Minibinder variants against a DUF2247 domain-containing protein

The target is a DUF2247 domain-containing protein from Bacilli.

Target sequence: MSKKYDFFEFSQAKIKWTWQELLFGMEDKIIGREDIINYATHILNEGILGFDLVLKVAIADEYEDILPYIHELINLETFEGNSIIQDKWRYVILKELHNKKSDYDNFNEKVEEIYADFDYPEDMAGFIGYMPSIDGKSMEESWQEYLNKAKENFKSI

Starting binder sequence: MTSEEAREHNLAIQVELRRRIEDRIARDGLSPAARAFVRRIKEVQGIFQGIIDAVEARIRAEQ

A model of the two together, with the target as the first chain:
Amino acid sequence: MSKKYDFFEFSQAKIKWTWQELLFGMEDKIIGREDIINYATHILNEGILGFDLVLKVAIADEYEDILPYIHELINLETFEGNSIIQDKWRYVILKELHNKKSDYDNFNEKVEEIYADFDYPEDMAGFIGYMPSIDGKSMEESWQEYLNKAKENFKSI
Amino acid sequence: MTSEEAREHNLAIQVELRRRIEDRIARDGLSPAARAFVRRIKEVQGIFQGIIDAVEARIRAEQ
Repeated sequence: MSKKYDFFEFSQAKIKWTWQELLFGMEDKIIGREDIINYATHILNEGILGFDLVLKVAIADEYEDILPYIHELINLETFEGNSIIQDKWRYVILKELHNKKSDYDNFNEKVEEIYADFDYPEDMAGFIGYMPSIDGKSMEESWQEYLNKAKENFKSI
Repeated sequence: MTSEEAREHNLAIQVELRRRIEDRIARDGLSPAARAFVRRIKEVQGIFQGIIDAVEARIRAEQ
């Protein structure tokens, strides 16, 4: 199945994800089923919450439905608001795109797609190519302001 | 769960993991997809062997 952002490479080693966040990512086509299975394999250890369910995900054959296991894992988690989940995914996606900015002739178009996909968040306005500058800041200054603020919001993750 | 119950539970999981490997090979042979599945299950087996080893060390320390 084709993923929404071709530049985005899911990395389980750098970020701790909740099952709520992973389900959103899969349903929104940011990541695939195989990314979730690989994540389960890498977090599997004696002390994790929902060990037997994580095991069932990690050992799933390609024909098995993992959604029931993910939903049960979500039931073990503290509720997380949809806007927080979306902001975290948007941050991780934008961070990776910015790191790869020299790779793409159409970098600004990719940023605009993310902007639209996440319903035009106000904190992106300073680095959207068709918008006038905000408060005299350069586009890169606006990027760094966003990335630094988002990093602080998600550093405990 | 006692340390002995934990050991038995984890050993039963190792038996199930072996069966999953055998069933996939019986279905698909050694296709690239089957080999990738087997590699992943073997990684999980390694995790469980580590857990079993730790439980056995606890049992020895309790004696």

All structures and changes in binding described here are computed predictions, not laboratory measurements.

Trial 1. Under the Phe37→Met mutation, interaction with the target is predicted to be strongly disfavoured. Phe37, on the binder's second helix, rests against target loop residue Asp61, and with methionine there the binder has no reliable placement. A flexible chain may be a poor substitute for the flat aromatic ring. The starting sequence remains the working design.

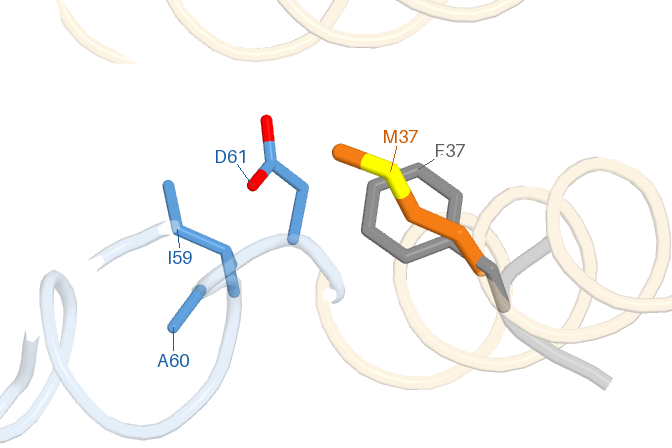
Phe37→Met, with the old side chain in gray, the new one in orange, and target Ile59, Ala60 and Asp61 in blue. These views use one predicted model apiece and draw its polar contacts as dashes; the text counts only contacts that most of the models share.

Trial 2. Arg27→Asn in the binder is expected to leave affinity about the same. Arg27, on the first helix, forms a salt bridge with target Asp61, whereas the shorter, neutral asparagine makes no lasting contact. The bridge seems dispensable, perhaps because binder Arg24 also pairs with that aspartate. The mutation is not carried forward.

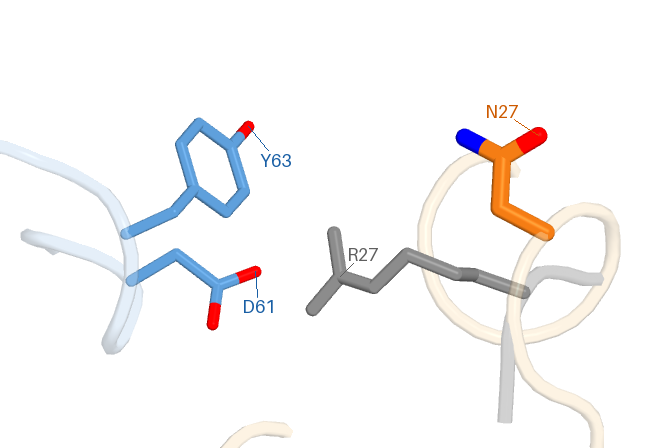
Arg27→Asn beside target Asp61 and Tyr63.

Trial 3. The Phe37→Ile variant is predicted to bind far less strongly. The ring that lay against target Asp61 is again removed, and no dependable complex emerges. Isoleucine and methionine are both hydrophobic, so the two results suggest that this position needs an aromatic shape as well as a nonpolar surface. The working design is unchanged.

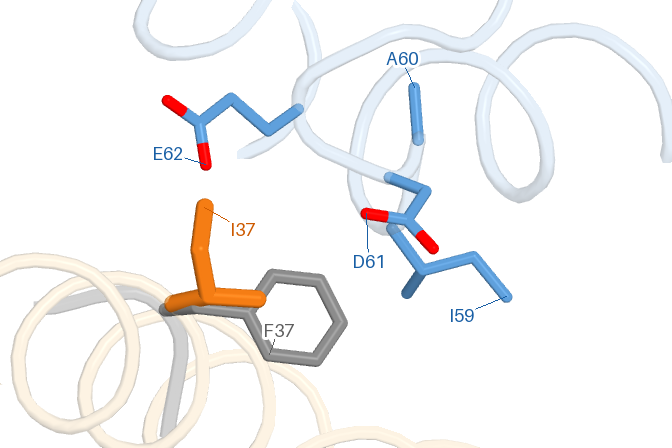
Phe37→Ile with target Ile59, Ala60, Asp61 and Glu62.

Trial 4. Carrying Arg20→Trp, the binder is modelled as binding much less readily. From the first helix, Arg20 lies against target Ile59, hydrogen-bonds to its backbone and forms a salt bridge with target Glu64. The tryptophan variant cannot be placed with confidence. Its rigid, uncharged ring presumably cannot reproduce arginine's combination of reach and charge, and Arg20 stays.

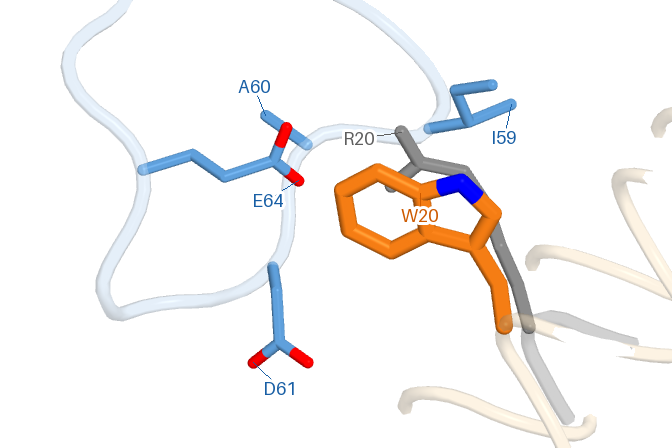
Arg20→Trp, laid onto the earlier design's pose, near target Ile59, Asp61 and Glu64.

Trial 5. With Arg40→Asn, the binder is expected to bind less tightly. Arg40, on the second helix, leans on target Ile37 and hydrogen-bonds to the backbone of target Ala58 and Ala60. Asparagine keeps only the bond to Ala58, probably because its amide is too short to span the same stretch of backbone. The working design retains Arg40.

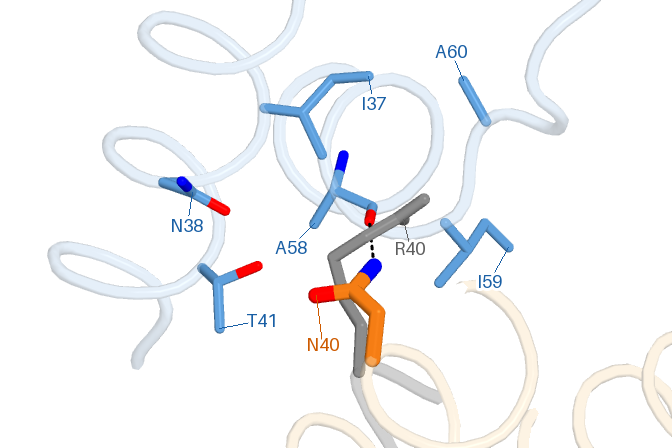
Arg40→Asn among target Ile37, Thr41, Ala58 and Ala60.

Trial 6. The Arg58→Met variant versus the working design: the two are predicted to bind about equally. Binder Arg58, near the end of the second helix, pairs with target Glu46, while methionine finds no consistent partner. Salt bridges at the edge of an interface often add little because water competes for both charges, which may be the case here. The arginine stays.

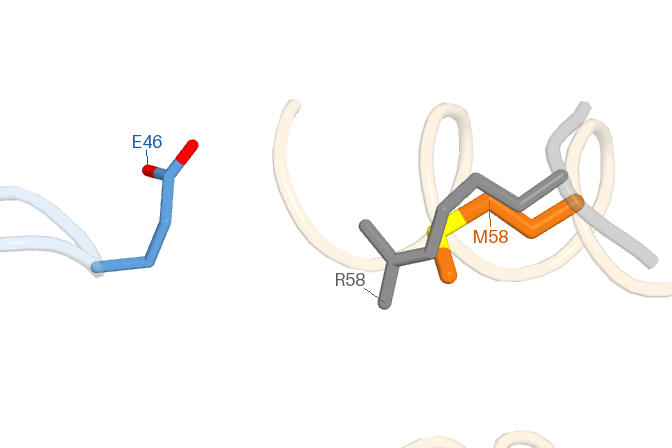
Arg58→Met opposite target Glu46.

Trial 7. Under Val44→Pro, interaction with the target is computed to be heavily disfavoured. Val44 sits midway along the binder's second helix and touches target Ile59, and the proline variant has no well-defined bound position. Proline lacks the backbone hydrogen needed for helical hydrogen bonding, so it likely distorts a helix that carries much of the interface. The mutation is dropped.

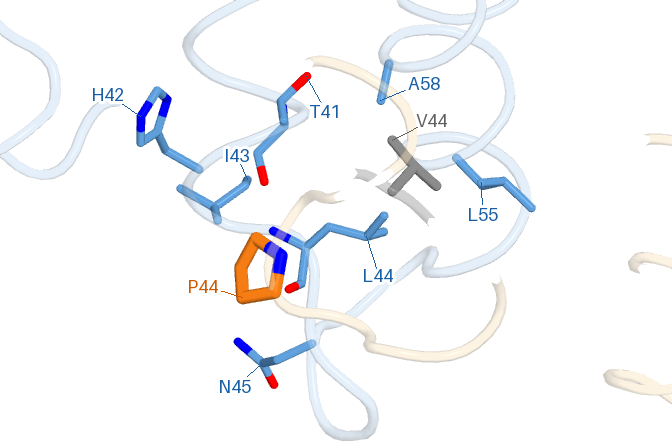
Val44→Pro, superimposed on the earlier design's pose, with target Thr41, Leu44, Leu55 and Ala58.

Trial 8. Arg20→Asp in the binder is expected to lower affinity sharply. The arginine that engaged target Ile59 and Glu64 is gone, and the arrangement of the complex becomes uncertain. Aspartate is short and cannot donate the side-chain hydrogen bond, and its negative charge is probably repelled by the target's acidic loop. Arg20 is kept.

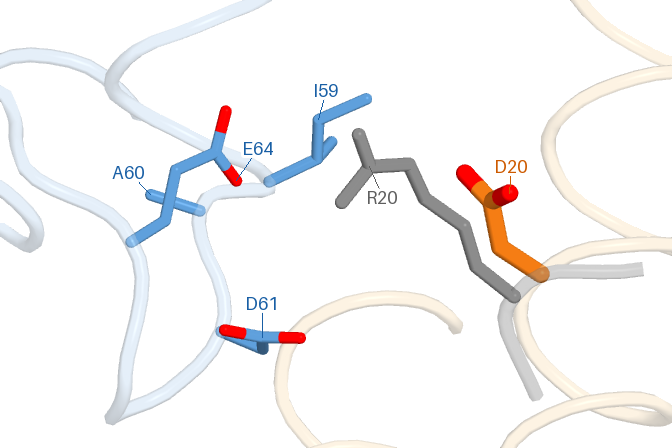
Arg20→Asp facing target Ile59, Ala60, Asp61 and Glu64.

Trial 9. The Phe37→Tyr variant is predicted to bind more strongly. Tyrosine preserves the contact with target Asp61, and it also packs against target Ile59 and hydrogen-bonds to that residue's backbone. The likely advantage is that it keeps the ring that methionine and isoleucine lack while adding a hydroxyl within reach of a polar partner. This variant becomes the working design.

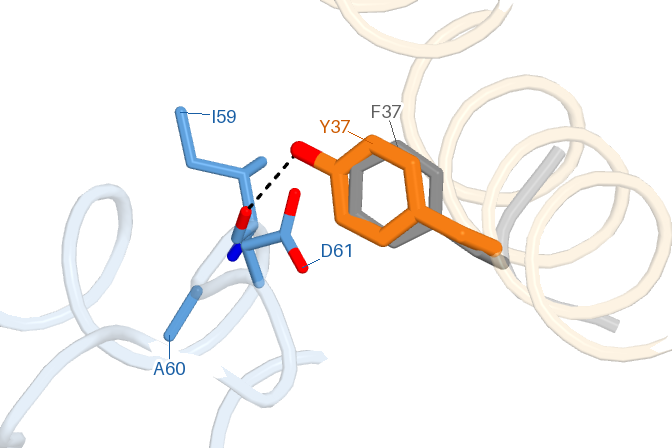
Phe37→Tyr alongside target Ile59, Ala60 and Asp61.

Trial 10. Carrying Ile41→Ala, the binder is expected to bind far less readily. Ile41, on the second helix, presses against target Ile59, but alanine makes no stable target contact. Binder Arg24 also stops packing against target Asp61. Trimming the side chain to a methyl group probably leaves a gap in the hydrophobic cover around target Ile59, and Ile41 is retained.

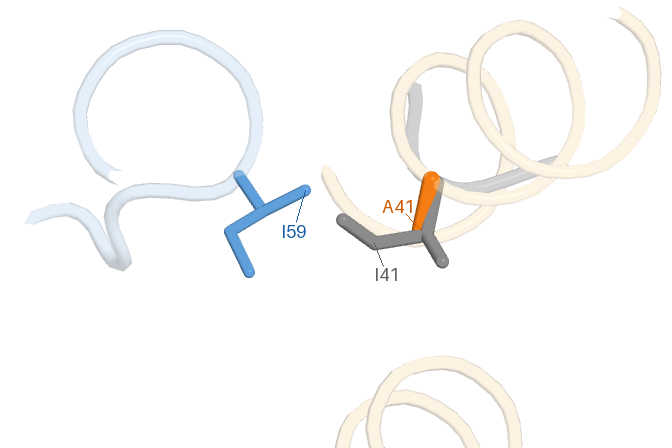
Ile41→Ala next to target Ile59.

Trial 11. With Leu17→Ala, the binder is expected to bind much less tightly. Leu17 meets target Ile59 from the first helix; alanine loses this contact and the binder shifts. Binder Glu16 now touches Ile59, and binder His9 trades a hydrogen bond to target Asp52 for contact with target Phe51. Binder Arg20 loses its backbone bond to Ile59, and binder Ile51 leaves target Glu46. The leucine, which stays, appears to hold the wider interface in register.

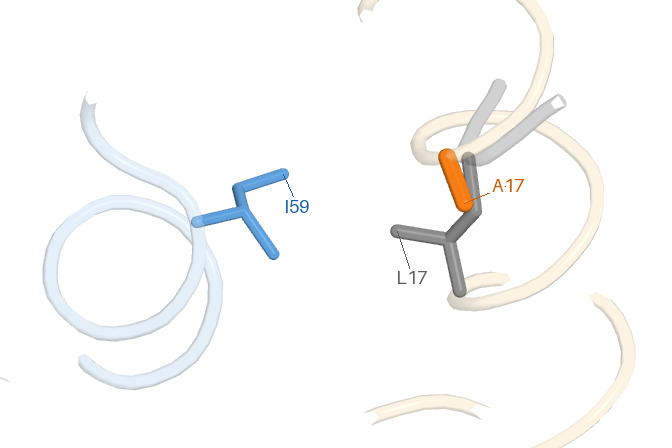
Leu17→Ala shown with target Ile59.

Trial 12. Set against the working design, the Arg40→Ile variant is predicted to bind far more weakly. Without the arginine's contacts to target Ile37, Ala58 and Ala60, no convincing bound arrangement is found. Asparagine kept a bond to the target backbone and carried a smaller penalty, whereas isoleucine's side chain can form none. This suggests that hydrogen bonding is central to the role of Arg40, which remains.

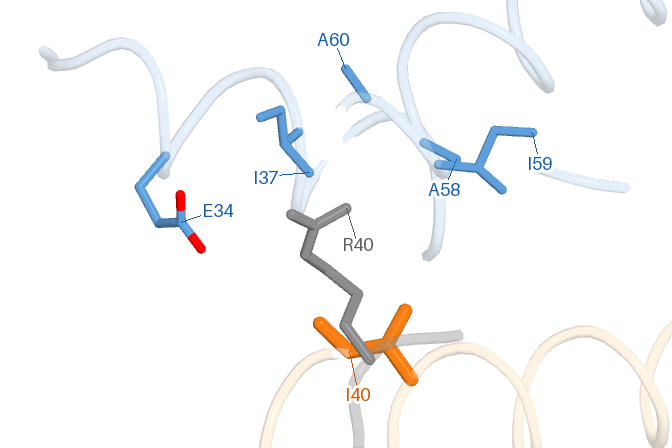
Arg40→Ile, overlaid on the earlier design's pose, near target Ile37, Ala58, Ile59 and Ala60.

Trial 13. Under Arg20→Glu, interaction with the target is predicted to be strongly disfavoured. A carboxylate replaces the group that bonded to target Ile59 and Glu64, and the binder's position is again unresolved. Charge repulsion may contribute, but neutral tryptophan also fares badly, so the shared cause is more likely the loss of arginine's own interactions. The working design is unchanged.

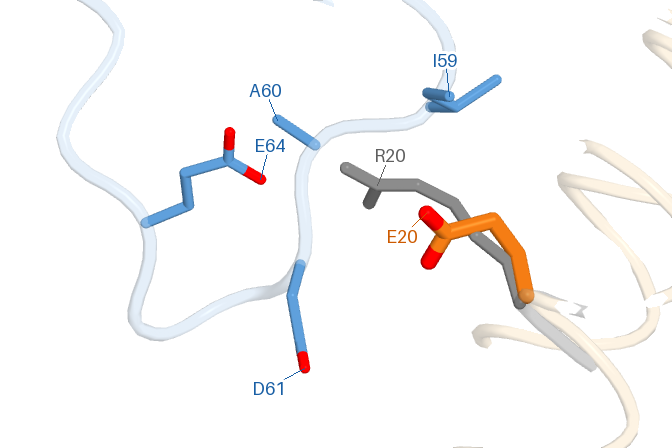
Arg20→Glu with target Ile59, Ala60, Asp61 and Glu64.

Trial 14. Ile51→Met in the binder is expected to leave affinity essentially intact. At this second-helix position, both side chains contact target Asn45, Glu46 and Phe51, and in the variant binder His9 also reaches Phe51. The site seems to accept either a branched or an unbranched nonpolar chain of similar size. Ile51 stays in the working design.

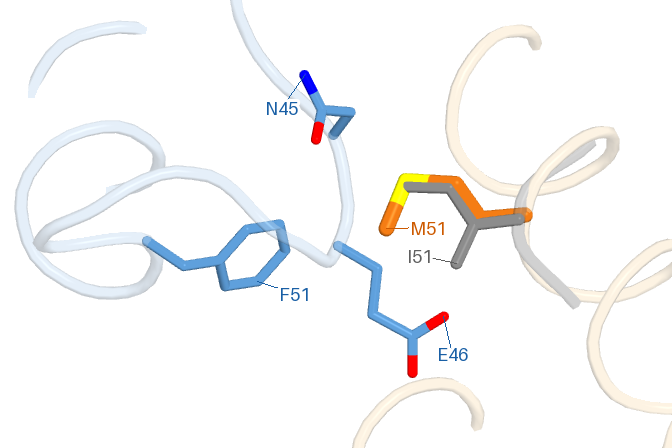
Ile51→Met beside target Asn45, Glu46 and Phe51.

Trial 15. The Asp28→Gln variant is predicted to bind about as strongly as the working design. Asp28, on the first helix, has no persistent target contact, while glutamine hydrogen-bonds to target Glu62. Elsewhere, binder Ile47 gains contact with target Leu44 and binder Ile51 loses target Asn45. Removing a negative charge near an acidic loop looks helpful, but the new bond may be too exposed to matter. The mutation is not adopted.

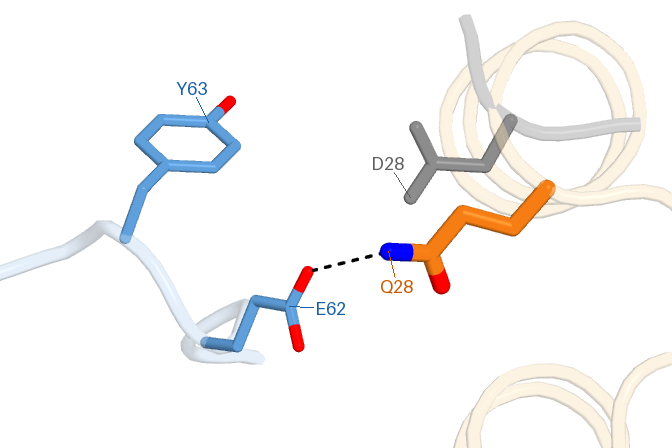
Asp28→Gln near target Glu62 and Tyr63.

Trial 16. Carrying Glu43→Phe, the binder is modelled as binding more readily. Glu43, on the second helix, touches target Thr41 in the starting complex but has no settled contact in the working design. Phenylalanine lies against Thr41, as binder Arg40 now does too, while binder Ile47 gains target Leu44 and binder Ile51 loses target Asn45. A broad ring probably covers the threonine's methyl group better than a carboxylate can. Phe43 joins Tyr37 in the working design.

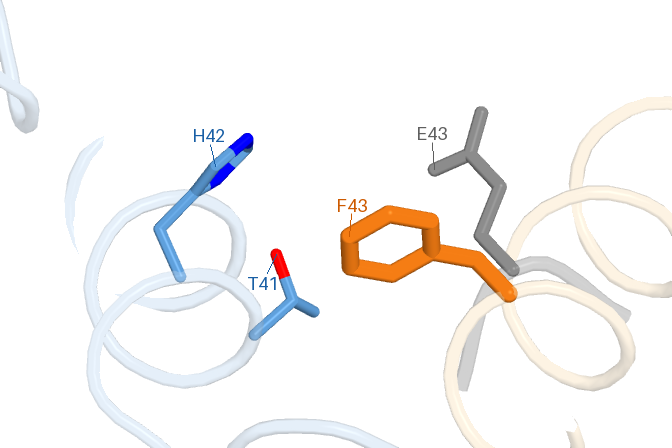
Glu43→Phe opposite target Thr41 and His42.

Trial 17. With Val44→Ile, the binder is expected to bind about as tightly. Valine contacts target Ile59, whereas the larger isoleucine meets target Thr41 and Ala58 instead. Binder Leu17 also loses target Ile59, and binder Ile47 loses target Leu44. The gains and losses plausibly cancel, and the working design keeps Val44.

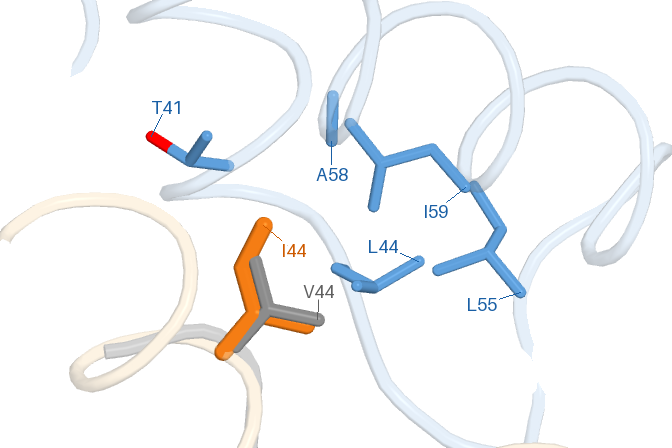
Val44→Ile among target Thr41, Leu44, Leu55, Ala58 and Ile59.

Trial 18. The Ile47→Val variant versus the working design: predicted binding is much the same. Both side chains reach target Leu44 from the second helix, and in the variant binder Ile51 regains target Asn45. The smaller branched residue seems sufficient for this hydrophobic contact, but it offers no clear benefit and Ile47 is retained.

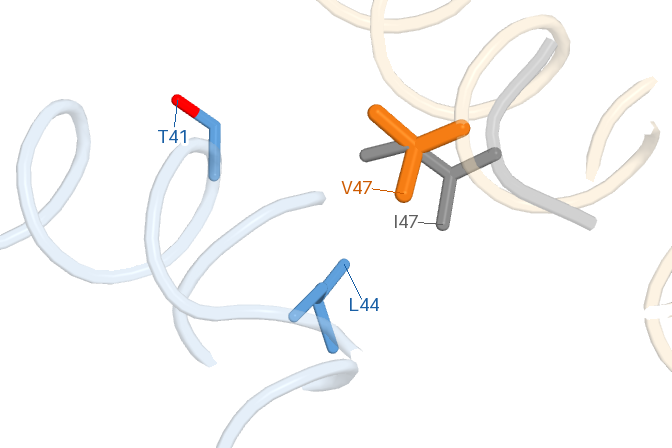
Ile47→Val next to target Thr41 and Leu44.

Trial 19. Under Phe48→Ile, interaction with the target is predicted to be favoured. Phe48, on the second helix, packs against target Phe51 and Leu55, while isoleucine only grazes target Leu44 and Phe51. These reduced contacts do not explain the improvement, although a smaller side chain might let the neighbouring surfaces settle together more easily. The mutation is carried forward.

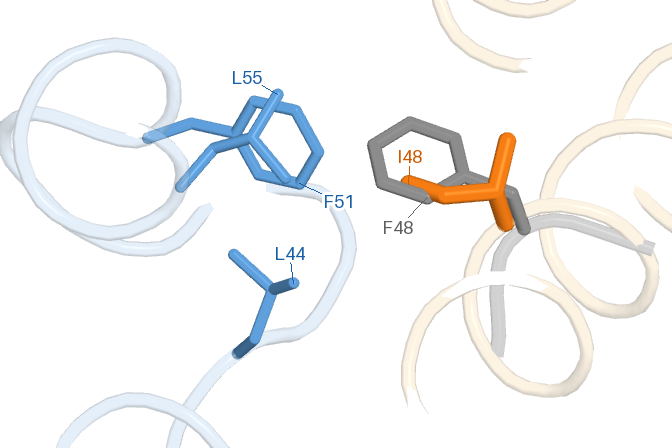
Phe48→Ile with target Leu44, Phe51 and Leu55.

The best design of the series combines Phe37→Tyr, Glu43→Phe and Phe48→Ile. It is predicted to bind far better than the starting design, and its interface is modelled with confidence.

Final binder sequence: MTSEEAREHNLAIQVELRRRIEDRIARDGLSPAARAYVRRIKFVQGIIQGIIDAVEARIRAEQ

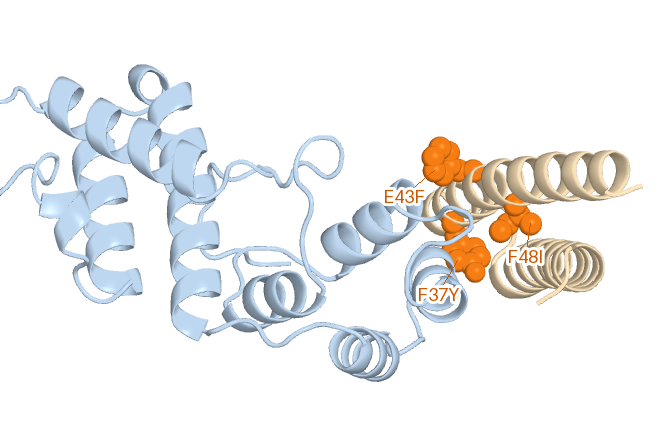
The whole final complex, with the target in pale blue, the binder in pale orange and the side chains that differ from the start as orange spheres.

The predictions favour a binder that surrounds target Ile59 with hydrophobic side chains and offers hydrogen bonds to the backbone of target Ala58, Ile59 and Ala60. Binder Leu17, Ile41 and Val44 supply the hydrophobic cover. Arginines at binder positions 20 and 40 reach the backbone, with Arg20 also pairing with target Glu64. Binder position 37 favours an aromatic ring, and tyrosine, which adds another backbone bond, is the best of those tried.

Further along the binder's second helix, the predictions prefer phenylalanine to glutamate at position 43, over target Thr41, and isoleucine to phenylalanine at position 48. Similar aliphatic residues are tolerated at positions 44, 47 and 51. The outlying salt bridges from binder Arg27 and Arg58 each appear dispensable, and an added hydrogen bond from position 28 brings no clear gain. The binder changes predicted to be harmful, and so best avoided, are alanine at 17 or 41, an acidic residue or tryptophan at 20, an aliphatic residue at 37, a shorter or nonpolar side chain at 40, and proline within the helix at 44.